Designing a nanobody against a red clover ribonuclease 3-like protein

The target is the ribonuclease 3-like protein of Trifolium pratense, or possibly one domain of it: MRSTPTFTIFAIFLITILPHGHSSSPFSTALETLQKQLGYNFTSVSLLRRAMTHASFSQENNKAFSIVGATIIESTVSFNLISKYIDISAKELNHKLSLISNVDSSCAVDGINLGLHKVVRVSSKTNSSSTAVVCGAFRSIFAAIAIDTGNPCNAGNFFLNIHGGLDLGVYAAM

The binder is a nanobody (VHH) with this starting sequence: EVQLVESGGGVVQPGGSLRLSCVASRITSDMPAMAWYRQTPGNQRDWLATILYLGATRYADSVKGRFTVSRDNAKNTVYLQMNSLRPEDTALYYCRDSSNDYWGQGTLVTVSS

Modelled complex:
Amino acid sequence: MRSTPTFTIFAIFLITILPHGHSSSPFSTALETLQKQLGYNFTSVSLLRRAMTHASFSQENNKAFSIVGATIIESTVSFNLISKYIDISAKELNHKLSLISNVDSSCAVDGINLGLHKVVRVSSKTNSSSTAVVCGAFRSIFAAIAIDTGNPCNAGNFFLNIHGGLDLGVYAAM
Amino acid sequence: EVQLVESGGGVVQPGGSLRLSCVASRITSDMPAMAWYRQTPGNQRDWLATILYLGATRYADSVKGRFTVSRDNAKNTVYLQMNSLRPEDTALYYCRDSSNDYWGQGTLVTVSS
């Protein structure tokens, strides 16, 4: 009697809060693999968990993170381009920024290359492979790194390493 | 401290092929992003290709379809297969551990008739 209702509620609560002694959860395992792919071990893994959570899945989700991440990517790319090509025209700079910011042809491609379509949590009615979902998750990674480190510039370097085609590290390290 | 050593450079005729290797030693991490670059005299290093730890790749437009990057994580080695070589591919080729900003010393590729 005394252990049944309270214990059951406590056990359910423990299961939903203690989830996942984490070695058995597919999602927790996917986050560990993603950290290896990023080359970054989160101090607060909850930030990466939020980055990999679409708005269809939970109220605590990546929608705001994706906005911050997009800003980090554009700042990083524009700074790298003008540092390499000081005389770049505004027209050419805007054109290159529009290419890197394209959801379908750039952002989602980078996200697919990391396997984010297999990691991001979505509702049963949401396609985790859609370019909007994958791009949102991809952008959100860099917001998560920036928050975890306190350093948006550092987060931008992780984007450059994954995306390729830019040489930011050469300018900083050489 | 990671050390990167490139090899496989040489002289080839236009249309020929070369395979470059980059062997990493003294590894302290998984090297999540490895890349190939090249440099011609008087110019900055140009990015060619990136390969991620699980094998996903990206290529610069100038080499897409002709160059293939691959990696063998058990051997800590990254490869660049270069096919259909052109005279403009003549350059010093560098391997880079992009995550830690380590560079090899480079290997020279000369494409000339």
């Amino acid at each position: 009697m005394r252990s049944t209702p309270t214990f059951t509620i406590f056990a359910i609560f423990l299961i939903t809060i203690l989830p996942h002694g984490h070695s058995s959860s597919p999602f927790s395992t996917a986050l560990e693999t993603l950290q290896k792919q990023l080359g970054y071990n989160f101090t607060s893994v909850s930030l990466l968990r939020r980055a990999m959570t679409h708005a269809s899945f939970s109220q605590e989700n990546n929608k705001a993170f994706s906005i911050v991440g997009a800003t980090i990517i554009e700042s990083t790319v524009s700074f790298n381009l003008i540092s390499k090509y000081i005389d770049i025209s505004a027209k050419e700079l805007n054109h290159k920024l529009s290419l890197i910011s394209n959801v379908d042809s750039s952002c989602a491609v980078d996200g697919i290359n990391l396997g984010l379509h297999k990691v991001v949590r979505v509702s049963s009615k949401t396609n985790s492979s859609s370019t909007a979902v994958v791009c949102g998750a991809f952008r959100s990674i860099f917001a998560a790194i920036a928050i975890d480190t306190g350093n948006p510039c550092n987060a931008g370097n992780f984007f450059l390493n994954i995306h390729g085609g830019l040489d930011l590290g050469v300018y900083a390290a050489m | 401290e990671v050390q990167l050593v490139e090899s496989g450079g040489g002289v080839v005729q236009p249309g020929g092929s070369l395979r470059l290797s980059c062997v990493a030693s003294r590894i302290t991490s998984d090297m999540p992003a490895m890349a190939w670059y090249r440099q011609t005299p008087g110019n900055q290093r140009d990015w060619l290709a990136t390969i991620l730890y699980l094998g996903a790749t990206r290529y610069a437009d100038s080499v897409k379809g002709r160059f293939t990057v691959s990696r063998d994580n058990a051997k800590n080695t990254v490869y660049l297969q270069m096919n259909s070589l052109r005279p403009e591919d003549t350059a010093l080729y560098y391997c880079r551990d992009s995550s830690n900003d380590y560079w090899g010393q480079g290997t020279l590729v000369t494409v000339s008739s």

The site is mostly helical and brings together three stretches of the target: T33 to G39, S106 to L114, and N161 to D167. Residues are numbered sequentially along each chain, not by an antibody scheme. At the start, the binder's CDR1 rests P32 on target Q37, L38 and G39, and A33 on target N161. CDR2 reaches all three stretches, while S98 of CDR3 meets target N161. From the framework, W47 lies on target G164 and G165, and Q44 touches the outlying target K84.

All structures and binding outcomes here come from computer prediction, and none is measured. Each round makes one or more replacements in the parent sequence, meaning the best design so far, and only an improvement is carried forward.

What does D30→K do in the binder's CDR1? Predicted binding is greatly reduced. D30 only grazes target K36, yet with lysine here the nanobody has no reliable predicted placement. The replacement turns a negative charge into a positive one beside a target lysine, so repulsion is a plausible cause.

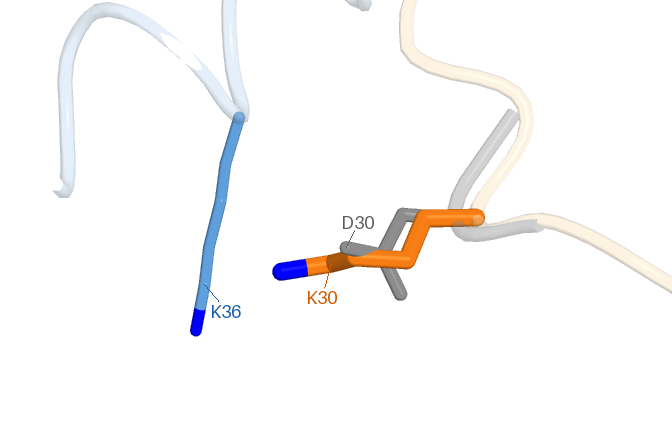
D30→K is overlaid on the parent's pose near target K36, with the old side chain gray, the new one orange and the target blue. Only one of the repeated predictions is pictured each time, with dashes for its possible hydrogen bonds; a bond that most other predictions lack is treated as absent in the text.

How does the binder fare with R58→T in CDR2? It is expected to be a much weaker binder. R58 forms a salt bridge with target D110, lies against target H163, and hydrogen bonds to that histidine's backbone and side chain. The variant finds no convincing bound position, probably because threonine has neither the charge nor the reach of arginine.

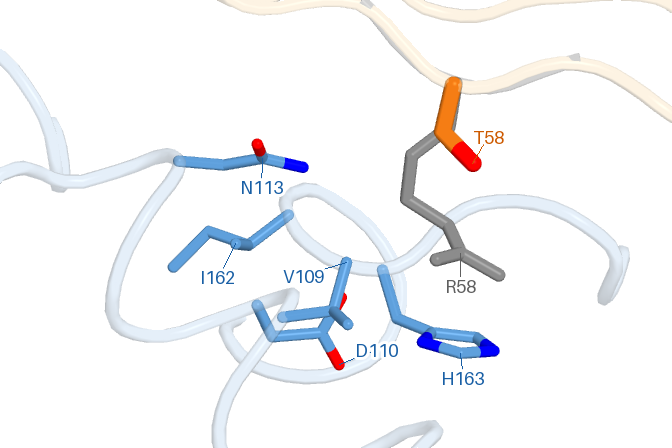
R58→T is superimposed on the parent's pose among target V109, D110, N113, I162 and H163.

What follows from P32→V in CDR1? The modelled interface deteriorates sharply. The proline sits against target Q37, L38 and G39, whereas the valine variant cannot be placed with confidence. The two residues are similar in size, which suggests that the ring's shape or its restraint on the loop backbone is what matters.

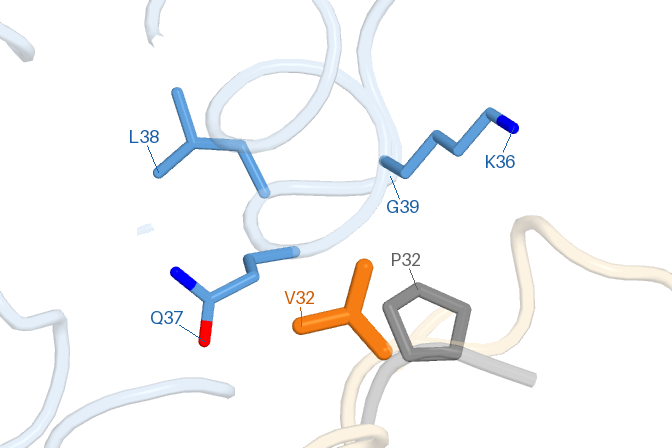
P32→V is laid onto the parent's pose beside target K36, Q37, L38 and G39.

What happens when A56→G removes a methyl group from CDR2? Predicted binding is improved, and the variant becomes the parent sequence. Alanine presses on target N113, while glycine hardly meets it. The gains appear among its neighbours: binder L52 reaches target L114, and L54 and T57 make backbone hydrogen bonds to target Q37 and N113, respectively. Less bulk or greater backbone freedom may let the loop settle closer to the helices.

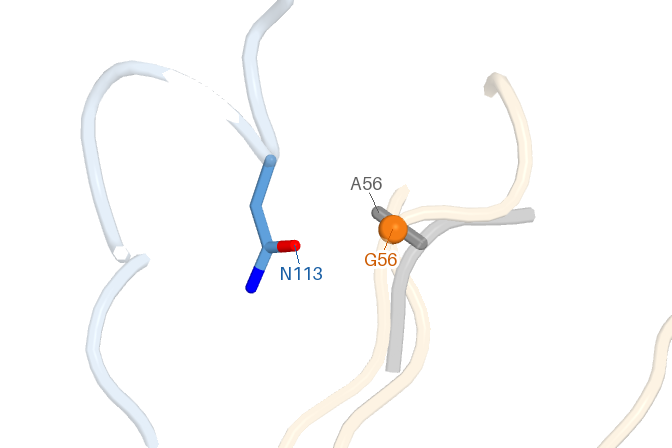
A56→G is shown next to target N113.

And what of G56→L at the same position? This is predicted to be very harmful. In place of glycine's glancing contact with target N113, there is no dependable bound arrangement at all. Glycine ranks above alanine and far above leucine, consistent with a spot that has little room for a side chain.

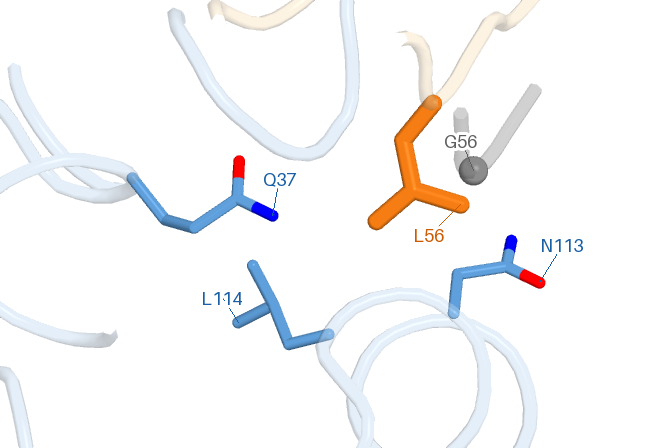
G56→L is shown with target Q37, N113 and L114.

How does A33→I in CDR1 affect the design? The modelled interface improves, and the replacement is kept. Alanine touches only target N161, while isoleucine also reaches target I162, a pairing of nonpolar side chains that likely explains the gain. Binder S98 also recovers the backbone hydrogen bond to target N161 that it had at the start. In exchange, binder P32 leaves target L38, and R58 loses a hydrogen bond to target H163.

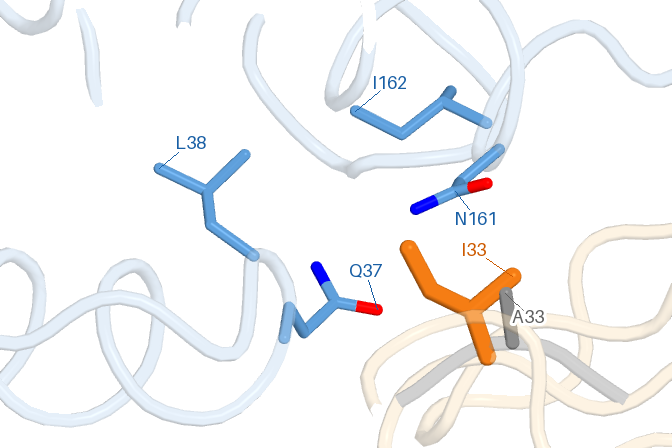
A33→I appears among target Q37, L38, N161 and I162.

What comes of S99→P in CDR3? Predicted binding is essentially unchanged, so the parent sequence stays. Serine only brushes target G39 and N161, and proline settles against G39. However, binder P32 loses contact with target Q37, and S98 loses its backbone hydrogen bond to N161. The gain and losses may roughly cancel.

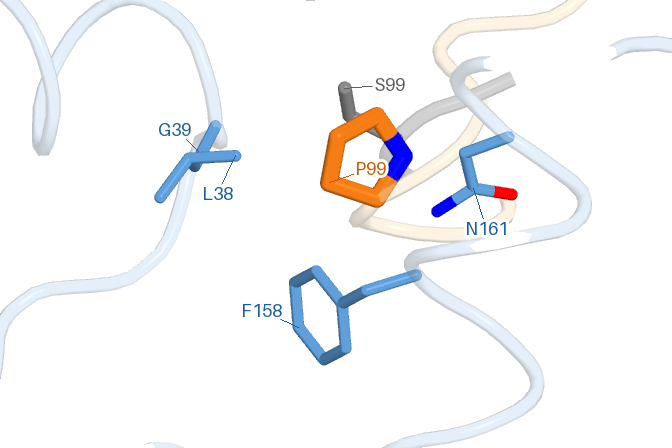
S99→P is drawn with target L38, G39, F158 and N161.

How does S99→L compare with the parent sequence? It is predicted to be harmless but no real help, and is not kept. Leucine extends beyond the serine to lie on target G39 and F158, a reasonable match for a nonpolar side chain. Again the backbone hydrogen bond between binder S98 and target N161 disappears, perhaps offsetting the extra packing.

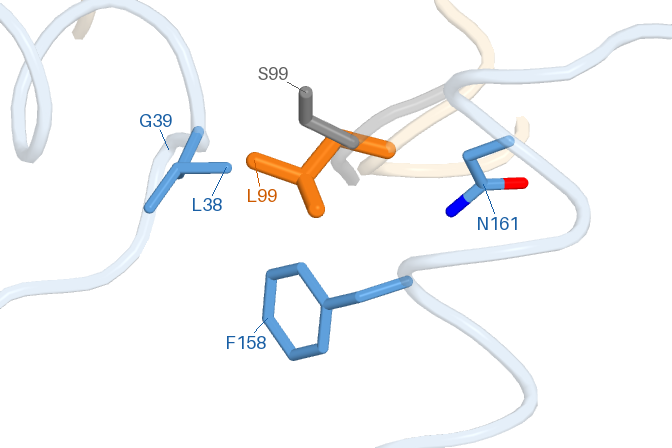
S99→L is drawn with target L38, G39, F158 and N161.

What is the effect of T57→L + R96→F, in CDR2 and CDR3? The pair greatly reduces predicted binding. In the parent sequence, T57 makes a backbone hydrogen bond to target N113, and R96 scarcely reaches target N161. With both polar residues made hydrophobic, no trustworthy complex emerges. Either replacement might distort its loop, and this round cannot separate them.

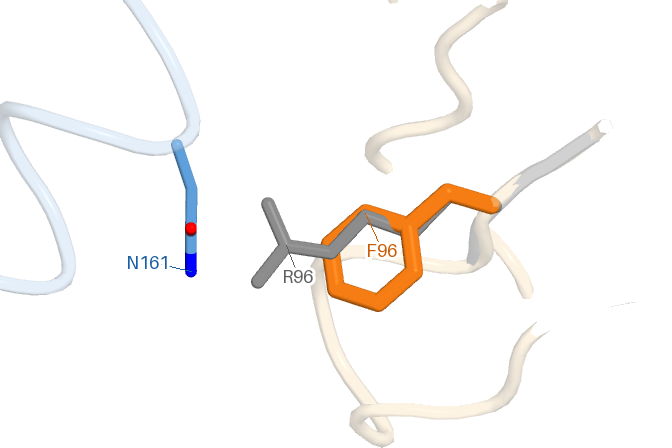
R96→F is overlaid on the parent's pose near target N161.

What does S99→Y do in CDR3? The result is expected to be a far weaker binder. The serine's light touch on target G39 and N161 gives way to a complex that cannot be modelled confidently. Since proline and leucine are tolerated here, the long, rigid tyrosine side chain may exceed the available space.

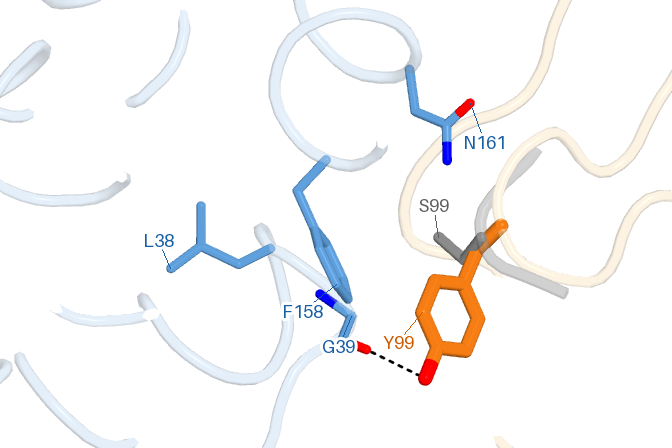
S99→Y is drawn with target L38, G39, F158 and N161.

How does the binder respond to L52→I + S98→A, in CDR2 and CDR3? The pair is predicted to be helpful, and both enter the parent sequence. L52 lies against target N113, L114 and I162; isoleucine keeps the first two and trades I162 for target Q37, which binder P32 stops touching. A98 retains the serine's packing and backbone hydrogen bond with target N161, so the hydroxyl seems dispensable. The changed branching at 52 may fit better, but neither replacement can be credited alone.

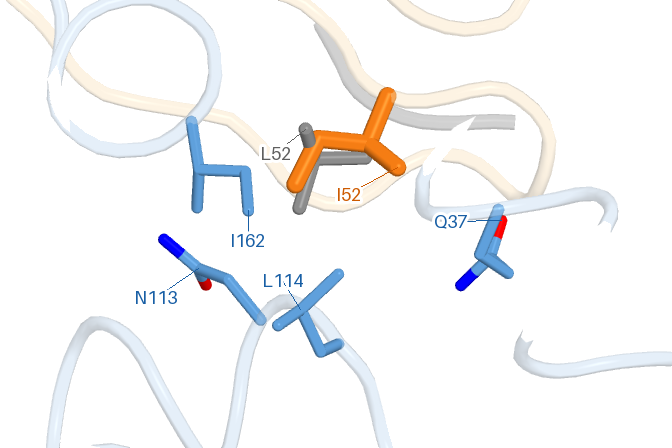
L52→I is shown among target Q37, N113, L114 and I162.

What happens with D30→N + Y53→P, in CDR1 and CDR2? The modelled interface deteriorates. By this stage both binder residues engage target K36, D30 through a salt bridge and Y53 through packing and a hydrogen bond. The neutral N30 has no lasting target contact, and P53 rests on target Q37 instead. Binder P32 also loses target G39, and I52 loses Q37. Releasing the lysine is a likely part of the cost.

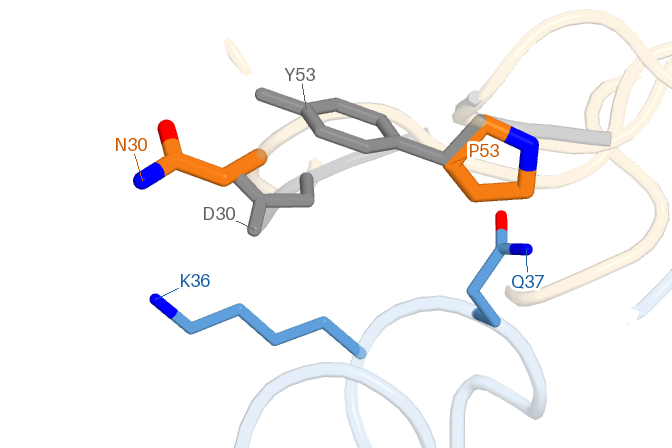
D30→N + Y53→P is shown beside target K36 and Q37.

What does L54→E bring to CDR2? Predicted binding is reduced. Leucine lies against target Q37 and makes a backbone hydrogen bond to it. Glutamate keeps the contact but not the bond, and binder P32 comes away from target G39. A charged side chain favors water, and may draw this part of the loop out of position.

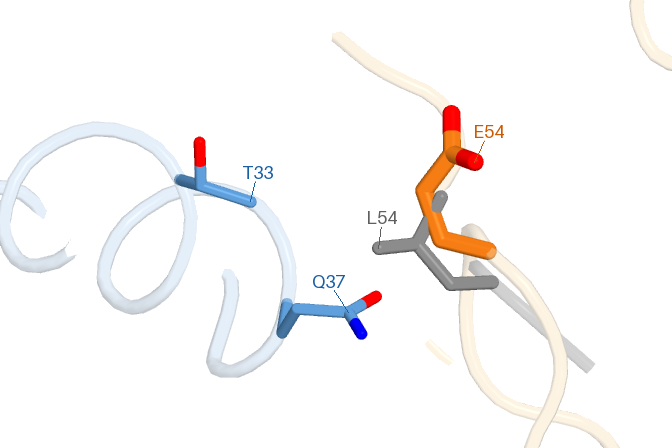
L54→E appears with target T33 and Q37.

How does R58→S in CDR2 turn out? The variant is expected to be a weaker binder. Serine still hydrogen bonds to the backbone of target H163, but the other contacts with that histidine are gone, as is the salt bridge to target D110. Like the threonine round, this points to a need for arginine's length and charge. The penalty is milder here, although the two rounds have different parent sequences.

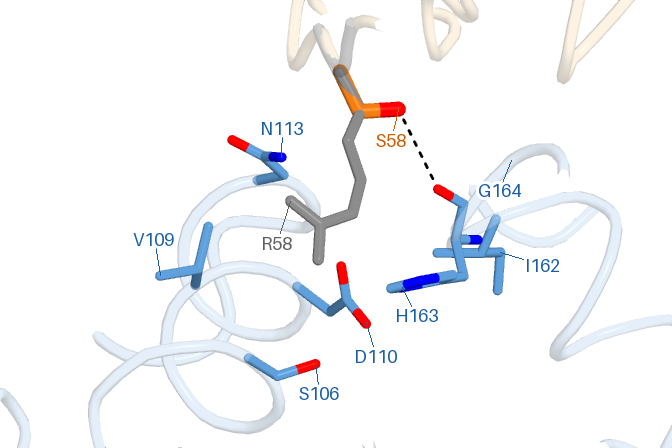
R58→S is shown with target S106, V109, D110, N113, I162, H163 and G164.

What results from I52→T + Y53→E, side by side in CDR2? Predicted binding falls steeply. I52 ordinarily fits against target Q37, N113 and L114 while Y53 holds target K36, but the variant has no well-defined placement. Glutamate could in principle pair with the lysine, yet both replacements remove nonpolar surface, which may matter more. Their separate shares are unknown.

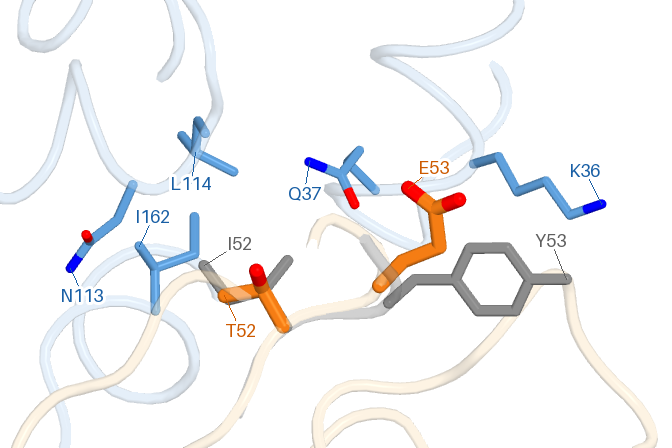
I52→T + Y53→E is laid onto the parent's pose with target K36, Q37, N113, L114 and I162.

What does Y53→P do by itself? It is predicted to be harmful. The tyrosine's hydrogen bond and packing with target K36 again give way to contact with target Q37. Binder P32 loses target G39 and I33 loses target I162, suggesting a disturbance that spreads to CDR1. Proline alone is thus enough to cause a decline, and the effect of D30→N in the earlier pair remains uncertain.

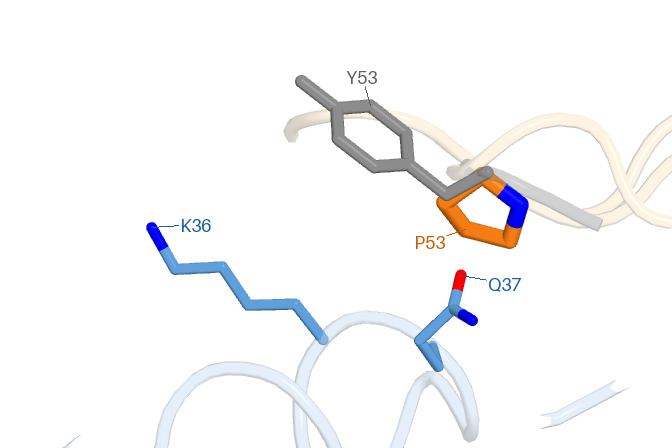
Y53→P is shown beside target K36 and Q37.

Where does P32→M in CDR1 leave the design? Predicted binding is reduced. The proline now touches only target G39, while methionine reaches target K36 as well, and binder Y53 gains a backbone hydrogen bond to target Q37. However, binder D30 loses its salt bridge to K36, and I33 parts from target I162. As with valine, giving up the proline ring may unsettle the loop.

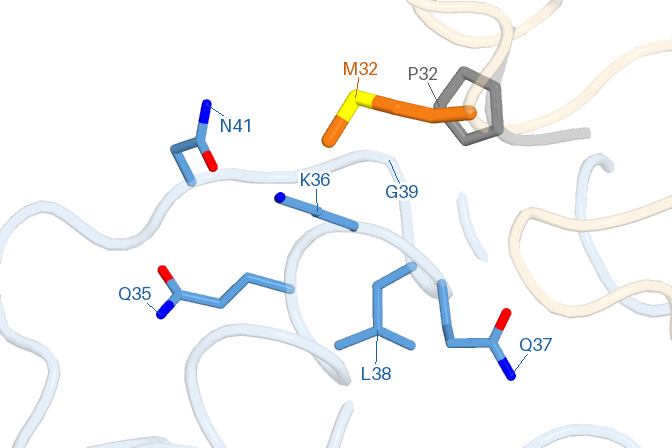
P32→M is drawn with target Q35, K36, Q37, L38, G39 and N41.

What is the outcome of A98→L in CDR3? The modelled interface deteriorates. Both side chains rest on target N161, but the backbone hydrogen bond to it is lost with leucine. Serine and alanine both allow that bond, so the larger residue probably holds the backbone too far away.

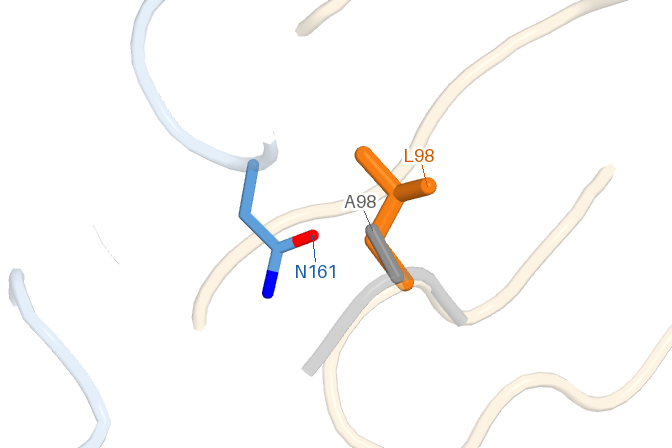
A98→L is shown next to target N161.

The best design overall carries A33→I + L52→I + A56→G + S98→A. It is expected to be a much stronger binder than the starting nanobody, and its interface is modelled with confidence.

Its sequence is: EVQLVESGGGVVQPGGSLRLSCVASRITSDMPIMAWYRQTPGNQRDWLATIIYLGGTRYADSVKGRFTVSRDNAKNTVYLQMNSLRPEDTALYYCRDASNDYWGQGTLVTVSS

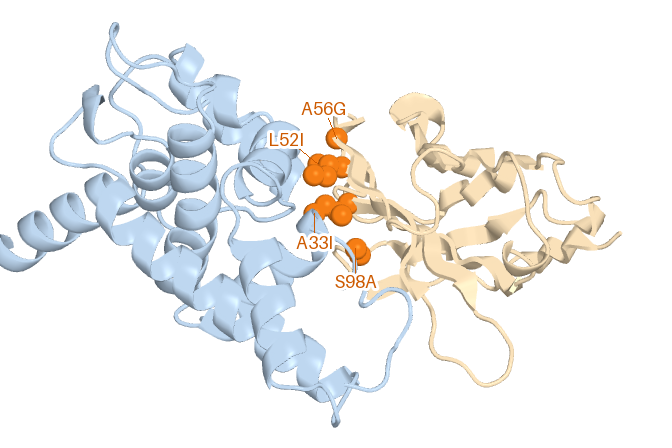
The whole final complex shows the target in pale blue and the binder in pale orange, with side chains that differ from the start as orange spheres.

Against this target, the predictions favor an interface centered on the binder's CDR2. They favor arginine at 58 to span target D110 and H163, tyrosine at 53 to hold target K36, and leucine at 54 against target Q37. A branched nonpolar residue suits 52, beside target N113 and L114, while glycine at 56 appears to let the neighbouring backbone hydrogen bond to the helices.

In CDR1, they favor proline at 32, isoleucine at 33 to reach target I162, and aspartate at 30 facing target K36. In CDR3, a small residue at 98 preserves the backbone hydrogen bond to target N161. Framework W47 still covers target G164 and G165, though no round tests it.

The predictions argue against a positive charge at binder position 30, bulk at 56 or 98, a short side chain at 58, and tyrosine at the otherwise tolerant 99. They also disfavor removing the proline at 32, adding one at 53, or making positions 52 to 54 more polar. Added packing is not predicted to help where it costs an existing salt bridge or backbone hydrogen bond.